The target is FAD synthase from Korarchaeum cryptofilum.

Target sequence: MLEMGRRVMVAGTFDIIHEGHIKMLWSAKSLAGDDGELVVVVARDENVRKYKKREPILEESIRAYIVKNLKPVDRVVLGERDPIESVLKLRPDVIALGYDQWADENWLREELLKRGLNVEIVRLPRFGDSSSSSIVRRVIKLFCSSE

Starting antibody Fv, numbered sequentially along each chain: VH: QVQLQESGPGLVAPSQSLSITCTVSGFSRTSYGSNWVRQPPGKGLEWLGMILGGGFTIYNSALKSRLSISKDNSKSQVFLKMNSLHTDDTARYYCAREKTFTIVYWGQGTTVTVSS VL: DIVLTQSPASLSASVGETVTITCRASGNIYNNLAWYQQKQGKSPQLLVYYTSKLADGVPSRFSGSGSGTQYSLKINSLQPDDFGSYYCQHMWEGFTFGGGTKLEIK

Folding the sequences together gives this model.
Amino acid sequence: MLEMGRRVMVAGTFDIIHEGHIKMLWSAKSLAGDDGELVVVVARDENVRKYKKREPILEESIRAYIVKNLKPVDRVVLGERDPIESVLKLRPDVIALGYDQWADENWLREELLKRGLNVEIVRLPRFGDSSSSSIVRRVIKLFCSSE
Amino acid sequence: QVQLQESGPGLVAPSQSLSITCTVSGFSRTSYGSNWVRQPPGKGLEWLGMILGGGFTIYNSALKSRLSISKDNSKSQVFLKMNSLHTDDTARYYCAREKTFTIVYWGQGTTVTVSS
Amino acid sequence: DIVLTQSPASLSASVGETVTITCRASGNIYNNLAWYQQKQGKSPQLLVYYTSKLADGVPSRFSGSGSGTQYSLKINSLQPDDFGSYYCQHMWEGFTFGGGTKLEIK
């Protein structure tokens, strides 16, 4: 018996894309199965400022355009101001959480269930040593060092 | 219940290549990843690499140049190939299947001895 | 890379005792730690995932805990069937195992 395809949701900033993002997105896509889809919710600039306390390097339209063109990604949407609203509108079968995200999976599952969504929550592995912060630090070292 | 069975050559000469087949039976979601792990005699576990449901592969960086992992979903088989064998590659080789990125199902393993 | 250091490397204990095995990560692994049991001559079996969640069929006398870089597996009221090797494992850059802890009957 073949398993039916699923809608998998991943949310994030996806600012400076690196190989870690690519591996993570392929991991998330694998949860969808052959007939399913991976939908990526790209955080709006306003939410990046609010939750990360800094400007994104690339504006939201550019970040979404880049993500839409990555091979594992089937669809991209910009996030709602309230992240729960993005989930309610998308109605995914699976929410894939980042490796380092604060983990109150039971609370999240119960909150969504109260609103009529029975969602599987899966934590993604992390691949690669790269991060947006480490790339920025290297750029500063290479181009802004005196002499 | 999910079962995994490794089939390999037993004895292989140094500098030759190793090929092991893992056959998966029972219920298994095709989106789950498959892993290869080895254990040298009297030593611990060493992860070799994985192949995701969609065919994307990730390898242990120390062994990456010598490894190839592939699969055939129609036969429910996963394959490991390792080139340029050394005597240090002597180990019990396991295939293992994950459930949402946690290794849950292990084969019985197959012993490969690399010796002239 | 994130390295896991298990201690002790070996441990002797009697049936009925309570033991604790530790696993220290070289960096924060955000509770993404699993524990496996391997009895002599057998394949590993999953005991605990995501620090403290018991795998199906694992008795409640096993418990996992920890956060950040410090993690533990506790085994209450050791049974004869609990002797063997224990490995911690994290999911940073694939699946990396600790060096193992051999639990022997005293």

All structures here are computed, and the effect of each mutation is inferred from the predicted interface rather than measured.

What happens when VH R29K is combined with VL Y30R and G94M? VH Arg29 lies against target Glu3 and makes a backbone hydrogen bond to it, VL Tyr30 rests on target Tyr99 and Asp100, and VL Gly94 grazes target Arg126.

The design ranks far worse than the start, with no reliable placement on the target. Losing the tyrosine's flat surface or crowding the glycine's position could be responsible, but the three effects cannot be separated.

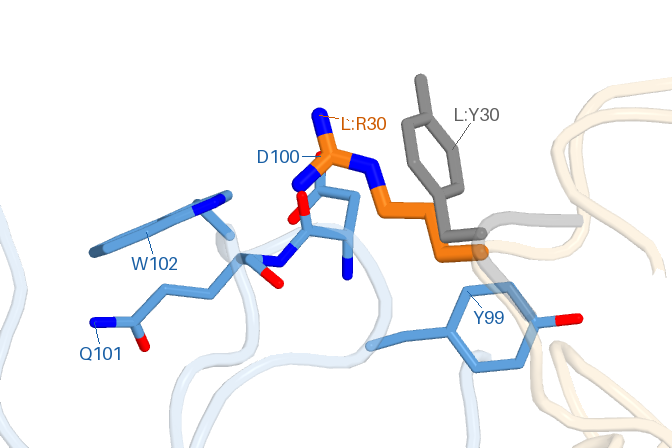
VL Y30R, overlaid on the earlier pose near target Tyr99 and Asp100, with the old side chain gray, the new one orange and the target's residues blue. Dashes in these pictures mark polar contacts in a single prediction; a bond that most other predictions lack is treated as absent in the text.

How does the starting design respond to VH F101L with VL I29W and E93K? VH Phe101, in CDR-H3, nestles among target Ser27, Leu31, Val122, Leu124 and Pro125. VL Ile29 just reaches target Tyr99, while VL Glu93 touches target Gly128 and bonds backbone to backbone with Arg126.

The predicted loss is large, and the binding position becomes uncertain. Leucine may underfill the hydrophobic patch, tryptophan may crowd CDR-L1, or lysine may be repelled by target Arg126.

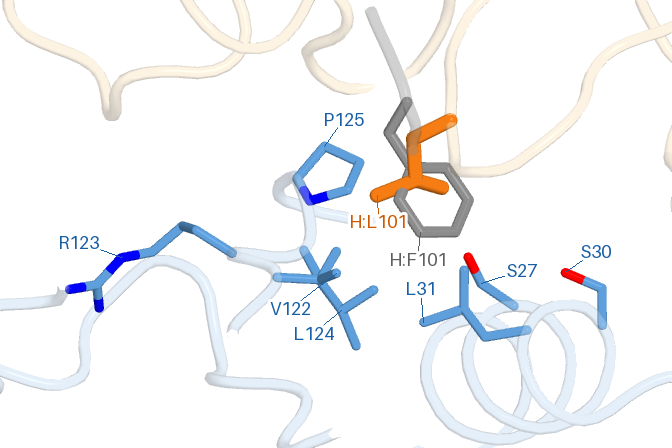
VH F101L beside target Ser27, Leu31, Val122, Leu124 and Pro125.

What does VL K53R do on its own? The lysine, in CDR-L2, forms a salt bridge with target Glu105.

This design is a poorer predicted binder than the start and has no dependable pose. Arginine keeps the positive charge, so the contacts offer no clear explanation.

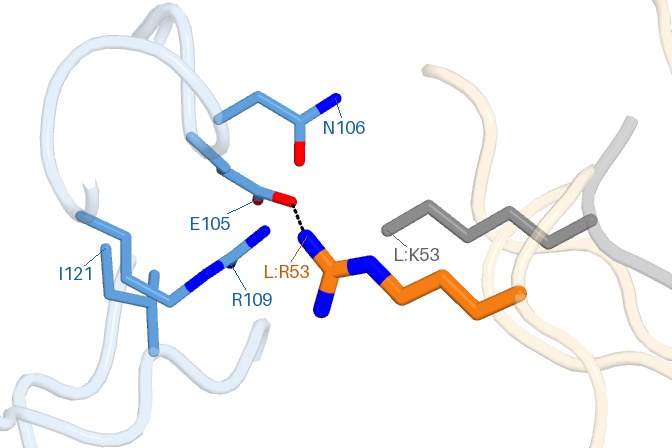
VL K53R near target Glu105 and Arg109.

What if two aromatic residues become leucines, through VH F56L and VL W92L? VH Phe56 sits against target Lys23 and Trp26, and VL Trp92 against target Tyr99 and Arg126.

The pair ranks better and becomes the working design. Both leucines keep those partners. VH Leu56 also reaches target Phe127, and VL Leu92 adds a backbone hydrogen bond with target Arg126. Elsewhere, VH Thr30 gains a hydrogen bond to target Asp34, while VH Leu52 leaves target Trp26. Smaller hydrophobic side chains may let the loops settle more comfortably, though neither mutation can be credited alone.

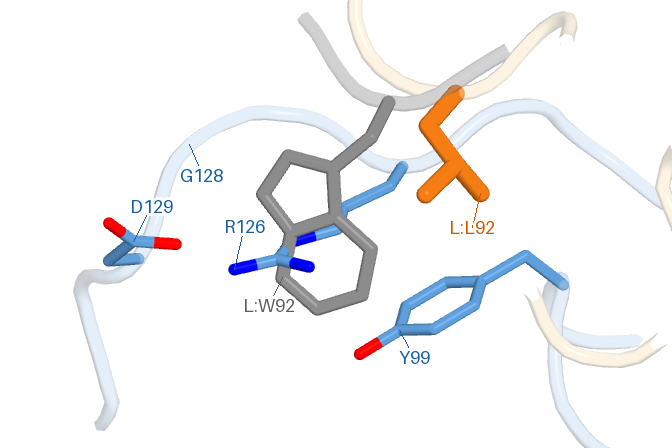
VL W92L beside target Tyr99 and Arg126.

How do VH R29H, VH G54W and VL Y30D affect the working design? VH Arg29 now has a salt bridge with target Glu3, and VH Gly54 skims target Trp26 and Ser30. VL Tyr30 contacts target Tyr99 and Asp100, with a backbone hydrogen bond to Arg123.

The design comes out far behind in the prediction, without a trustworthy pose. Histidine is a poor substitute in a salt bridge, tryptophan needs much more room than glycine, and aspartate would bring negative charge toward target Asp100. Any of these could contribute.

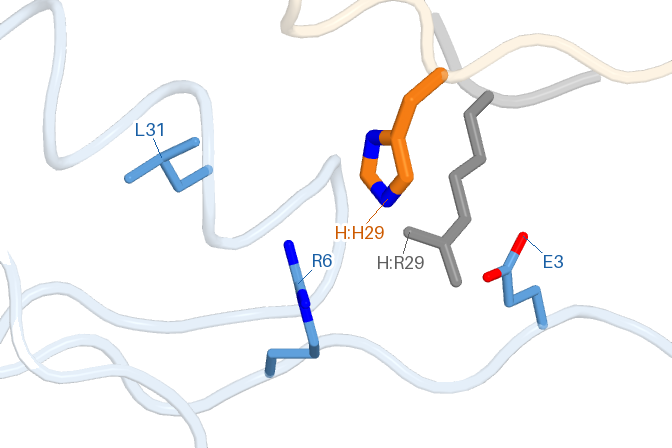
VH R29H near target Glu3 and Arg6.

What about VH G54K alone, at that same CDR-H2 glycine with its faint contact to target Trp26 and Ser30?

It is predicted to bind better and is carried forward. VH Lys54 lies along target Trp26, Lys29 and Ser30, probably because its long, flexible chain can cover helix surface that glycine leaves bare. VL Asn31 also meets target Trp102, although VH Arg29 loses its salt bridge.

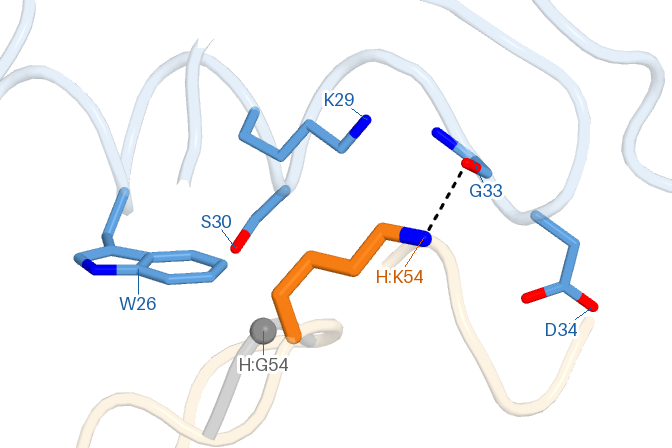
VH G54K beside target Trp26, Lys29 and Ser30.

What follows from VL N31D, which changes the CDR-L1 asparagine resting on target Trp102?

The result is a large predicted loss, and the model cannot place the binder with confidence. The two side chains have nearly the same shape, which suggests that the negative charge, or the loss of the amide's hydrogen bond donor, is the difficulty.

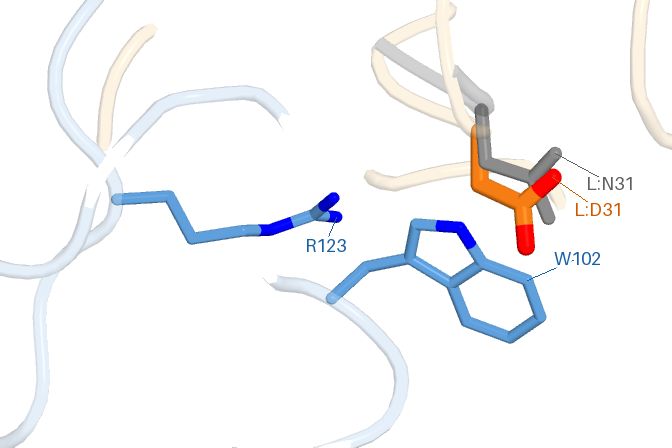
VL N31D, overlaid on the earlier pose near target Trp102 and Arg123.

How do VL Y50S and F95P fare together? VL Tyr50 lies against target Arg123, and VL Phe95 against target Pro125.

They rank far worse than the working design and yield no convincing pose. Both remove an aromatic contact surface, and proline may also reshape CDR-L3, but their shares are unknown.

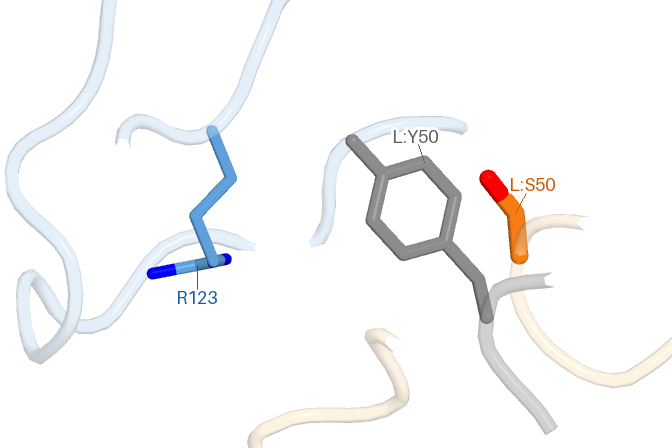
VL Y50S beside target Arg123.

What is the effect of VH S28Q, at a CDR-H1 serine that only brushes target Glu3?

It comes out ahead in the prediction and joins the working design. The glutamine makes no lasting contact with the target, but nearby VH Ser31 regains its contact with target Leu31. The benefit may be indirect, through the loop's position.

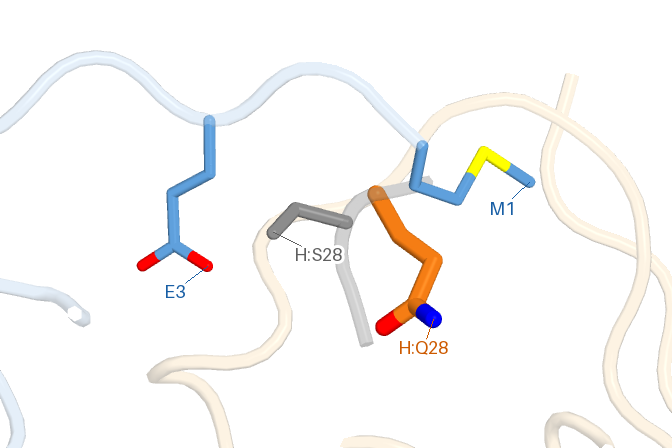
VH S28Q near target Met1 and Glu3.

What happens when VH K54E reverses a charge? The lysine covers target Trp26, Lys29 and Ser30 and now has a backbone hydrogen bond with Ser30.

The design ranks worse, so the lysine stays. Of those partners, VH Glu54 keeps only target Trp26. VH Ser31 trades target Leu31 for a hydrogen bond to Ser30, and VL Phe95 leaves target Pro125. Glutamate might seem a natural partner for target Lys29, but it is shorter than lysine and may be repelled by nearby target Asp34.

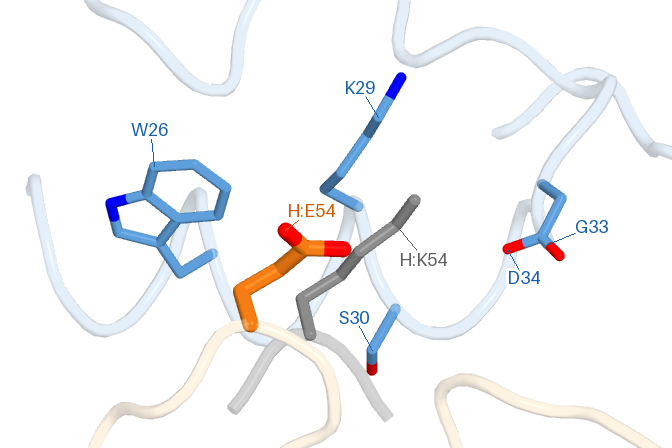
VH K54E near target Trp26, Lys29, Ser30 and Asp34.

What does VL K53R do in the present working design? The lysine still pairs with target Glu105, and it also lies near the positive target Arg109.

The ranking is essentially unchanged, and the lysine is kept. Arginine reproduces both the salt bridge and the like-charge approach. Its earlier loss therefore seems to depend on the surrounding design, and in neither setting does it offer an advantage.

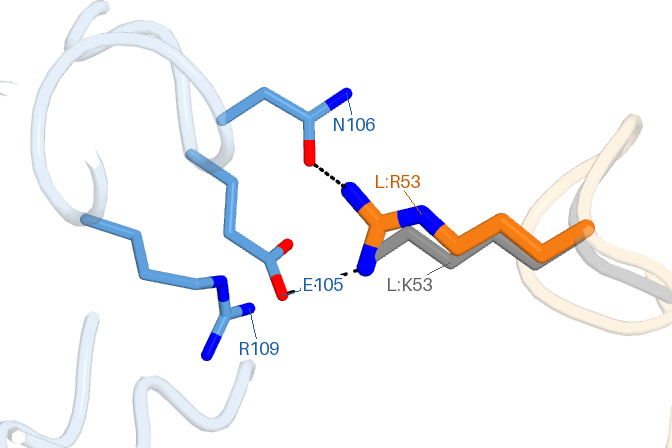
VL K53R near target Glu105 and Arg109.

How does the design respond to VH R29W, VH T100V and VL N31W? At this stage VH Arg29 is near the like-charged target Arg6, VH Thr100 touches target Val122, and VL Asn31 has only glancing contact with target Trp102 and Arg123.

It is predicted to bind far worse, with no settled pose. Valine is close to threonine in size, so the two bulky tryptophans are plausible causes, though none of the three is tested alone.

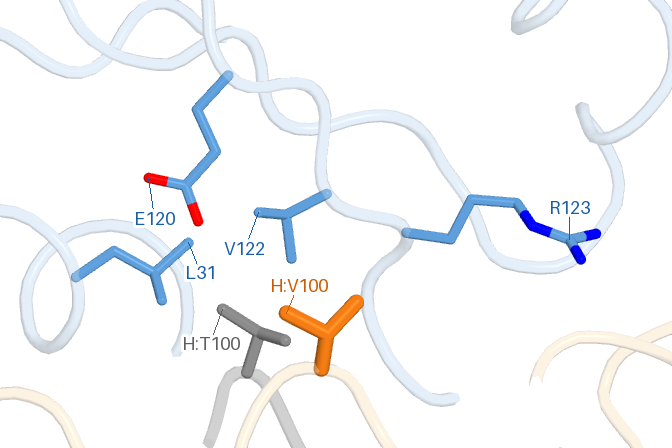
VH T100V, overlaid on the earlier pose near target Glu120 and Val122.

What comes of VH T30R, L52F and G53K? VH Thr30 hydrogen bonds to target Glu3, VH Leu52 touches target Ser27, and VH Gly53 just meets target Ser30.

This is a far poorer predicted binder, despite several new contacts. VH Arg30 forms a salt bridge with target Glu120 but presses against the positive Arg6. VH Phe52 adds target Phe127, and VH Lys53 scarcely reaches target Asp34. Meanwhile, VH Lys54 loses its contact with target Lys29 and its hydrogen bond with Ser30. The three larger side chains seem to shift the loops away from a better fit.

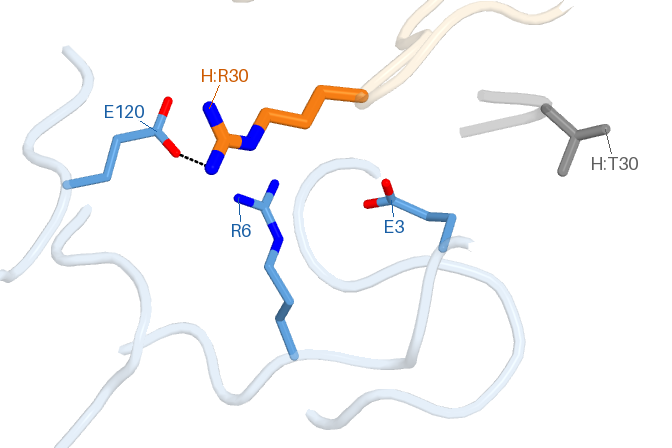
VH T30R near target Glu3, Arg6 and Glu120, with the old binder overlaid on the new pose.

What do VH T100D, VL M91R and VL E93D do together? VH Thr100 rests on target Val122. In CDR-L3, VL Met91 lightly touches target Pro125, and VL Glu93 hydrogen bonds to the backbone of target Gly128.

They bring a predicted gain and are kept. VL Arg91 lies against target Pro125 and hydrogen bonds to the backbone at Arg123 and Arg126, while VL Asp93 forms a salt bridge with target Arg126. VH Asp100 keeps target Val122 but sits near the negative Glu120. The added polar contacts of CDR-L3 may outweigh that repulsion, although no mutation is isolated.

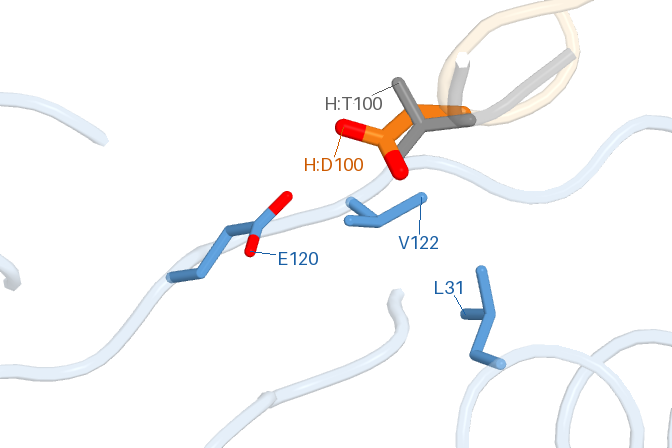
VH T100D beside target Glu120 and Val122.

Which design is best overall? It is this last one, carrying VH S28Q, G54K, F56L and T100D with VL M91R, W92L and E93D. It ranks far better than the start, and its predicted interface is moderately confident.

Final sequence: VH: QVQLQESGPGLVAPSQSLSITCTVSGFQRTSYGSNWVRQPPGKGLEWLGMILGKGLTIYNSALKSRLSISKDNSKSQVFLKMNSLHTDDTARYYCAREKDFTIVYWGQGTTVTVSS VL: DIVLTQSPASLSASVGETVTITCRASGNIYNNLAWYQQKQGKSPQLLVYYTSKLADGVPSRFSGSGSGTQYSLKINSLQPDDFGSYYCQHRLDGFTFGGGTKLEIK

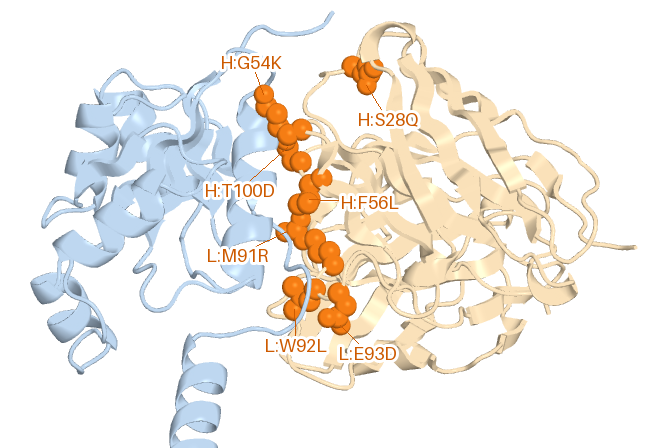
The final complex, with the target pale blue, the binder pale orange and the side chains that differ from the start as orange spheres.

What does this target want from a binder? The predictions favor hydrophobic cover for the helix from target Lys23 to Leu31 and for nearby Leu124, Pro125 and Phe127. In the best design, VH Phe101, Leu56, Met50 and Ile58 supply it, helped by a long lysine at VH 54. Along target Arg123 to Arg126, the favored combination offers hydrogen bonds and complementary charge through VL Tyr50, Arg91, Leu92 and Asp93. VL Tyr30 covers target Tyr99, while VL Lys53 and VH Arg29 pair with target Glu105 and Glu3.

The clearest changes to avoid are aspartate at VL 31 and glutamate at VH 54. With less certainty, since the mutations come in groups, the predictions also disfavor crowding the CDR-H1, CDR-H2 and CDR-L1 loops with several large side chains, or removing the aromatic rings at VH 101 and VL 30, 50 and 95.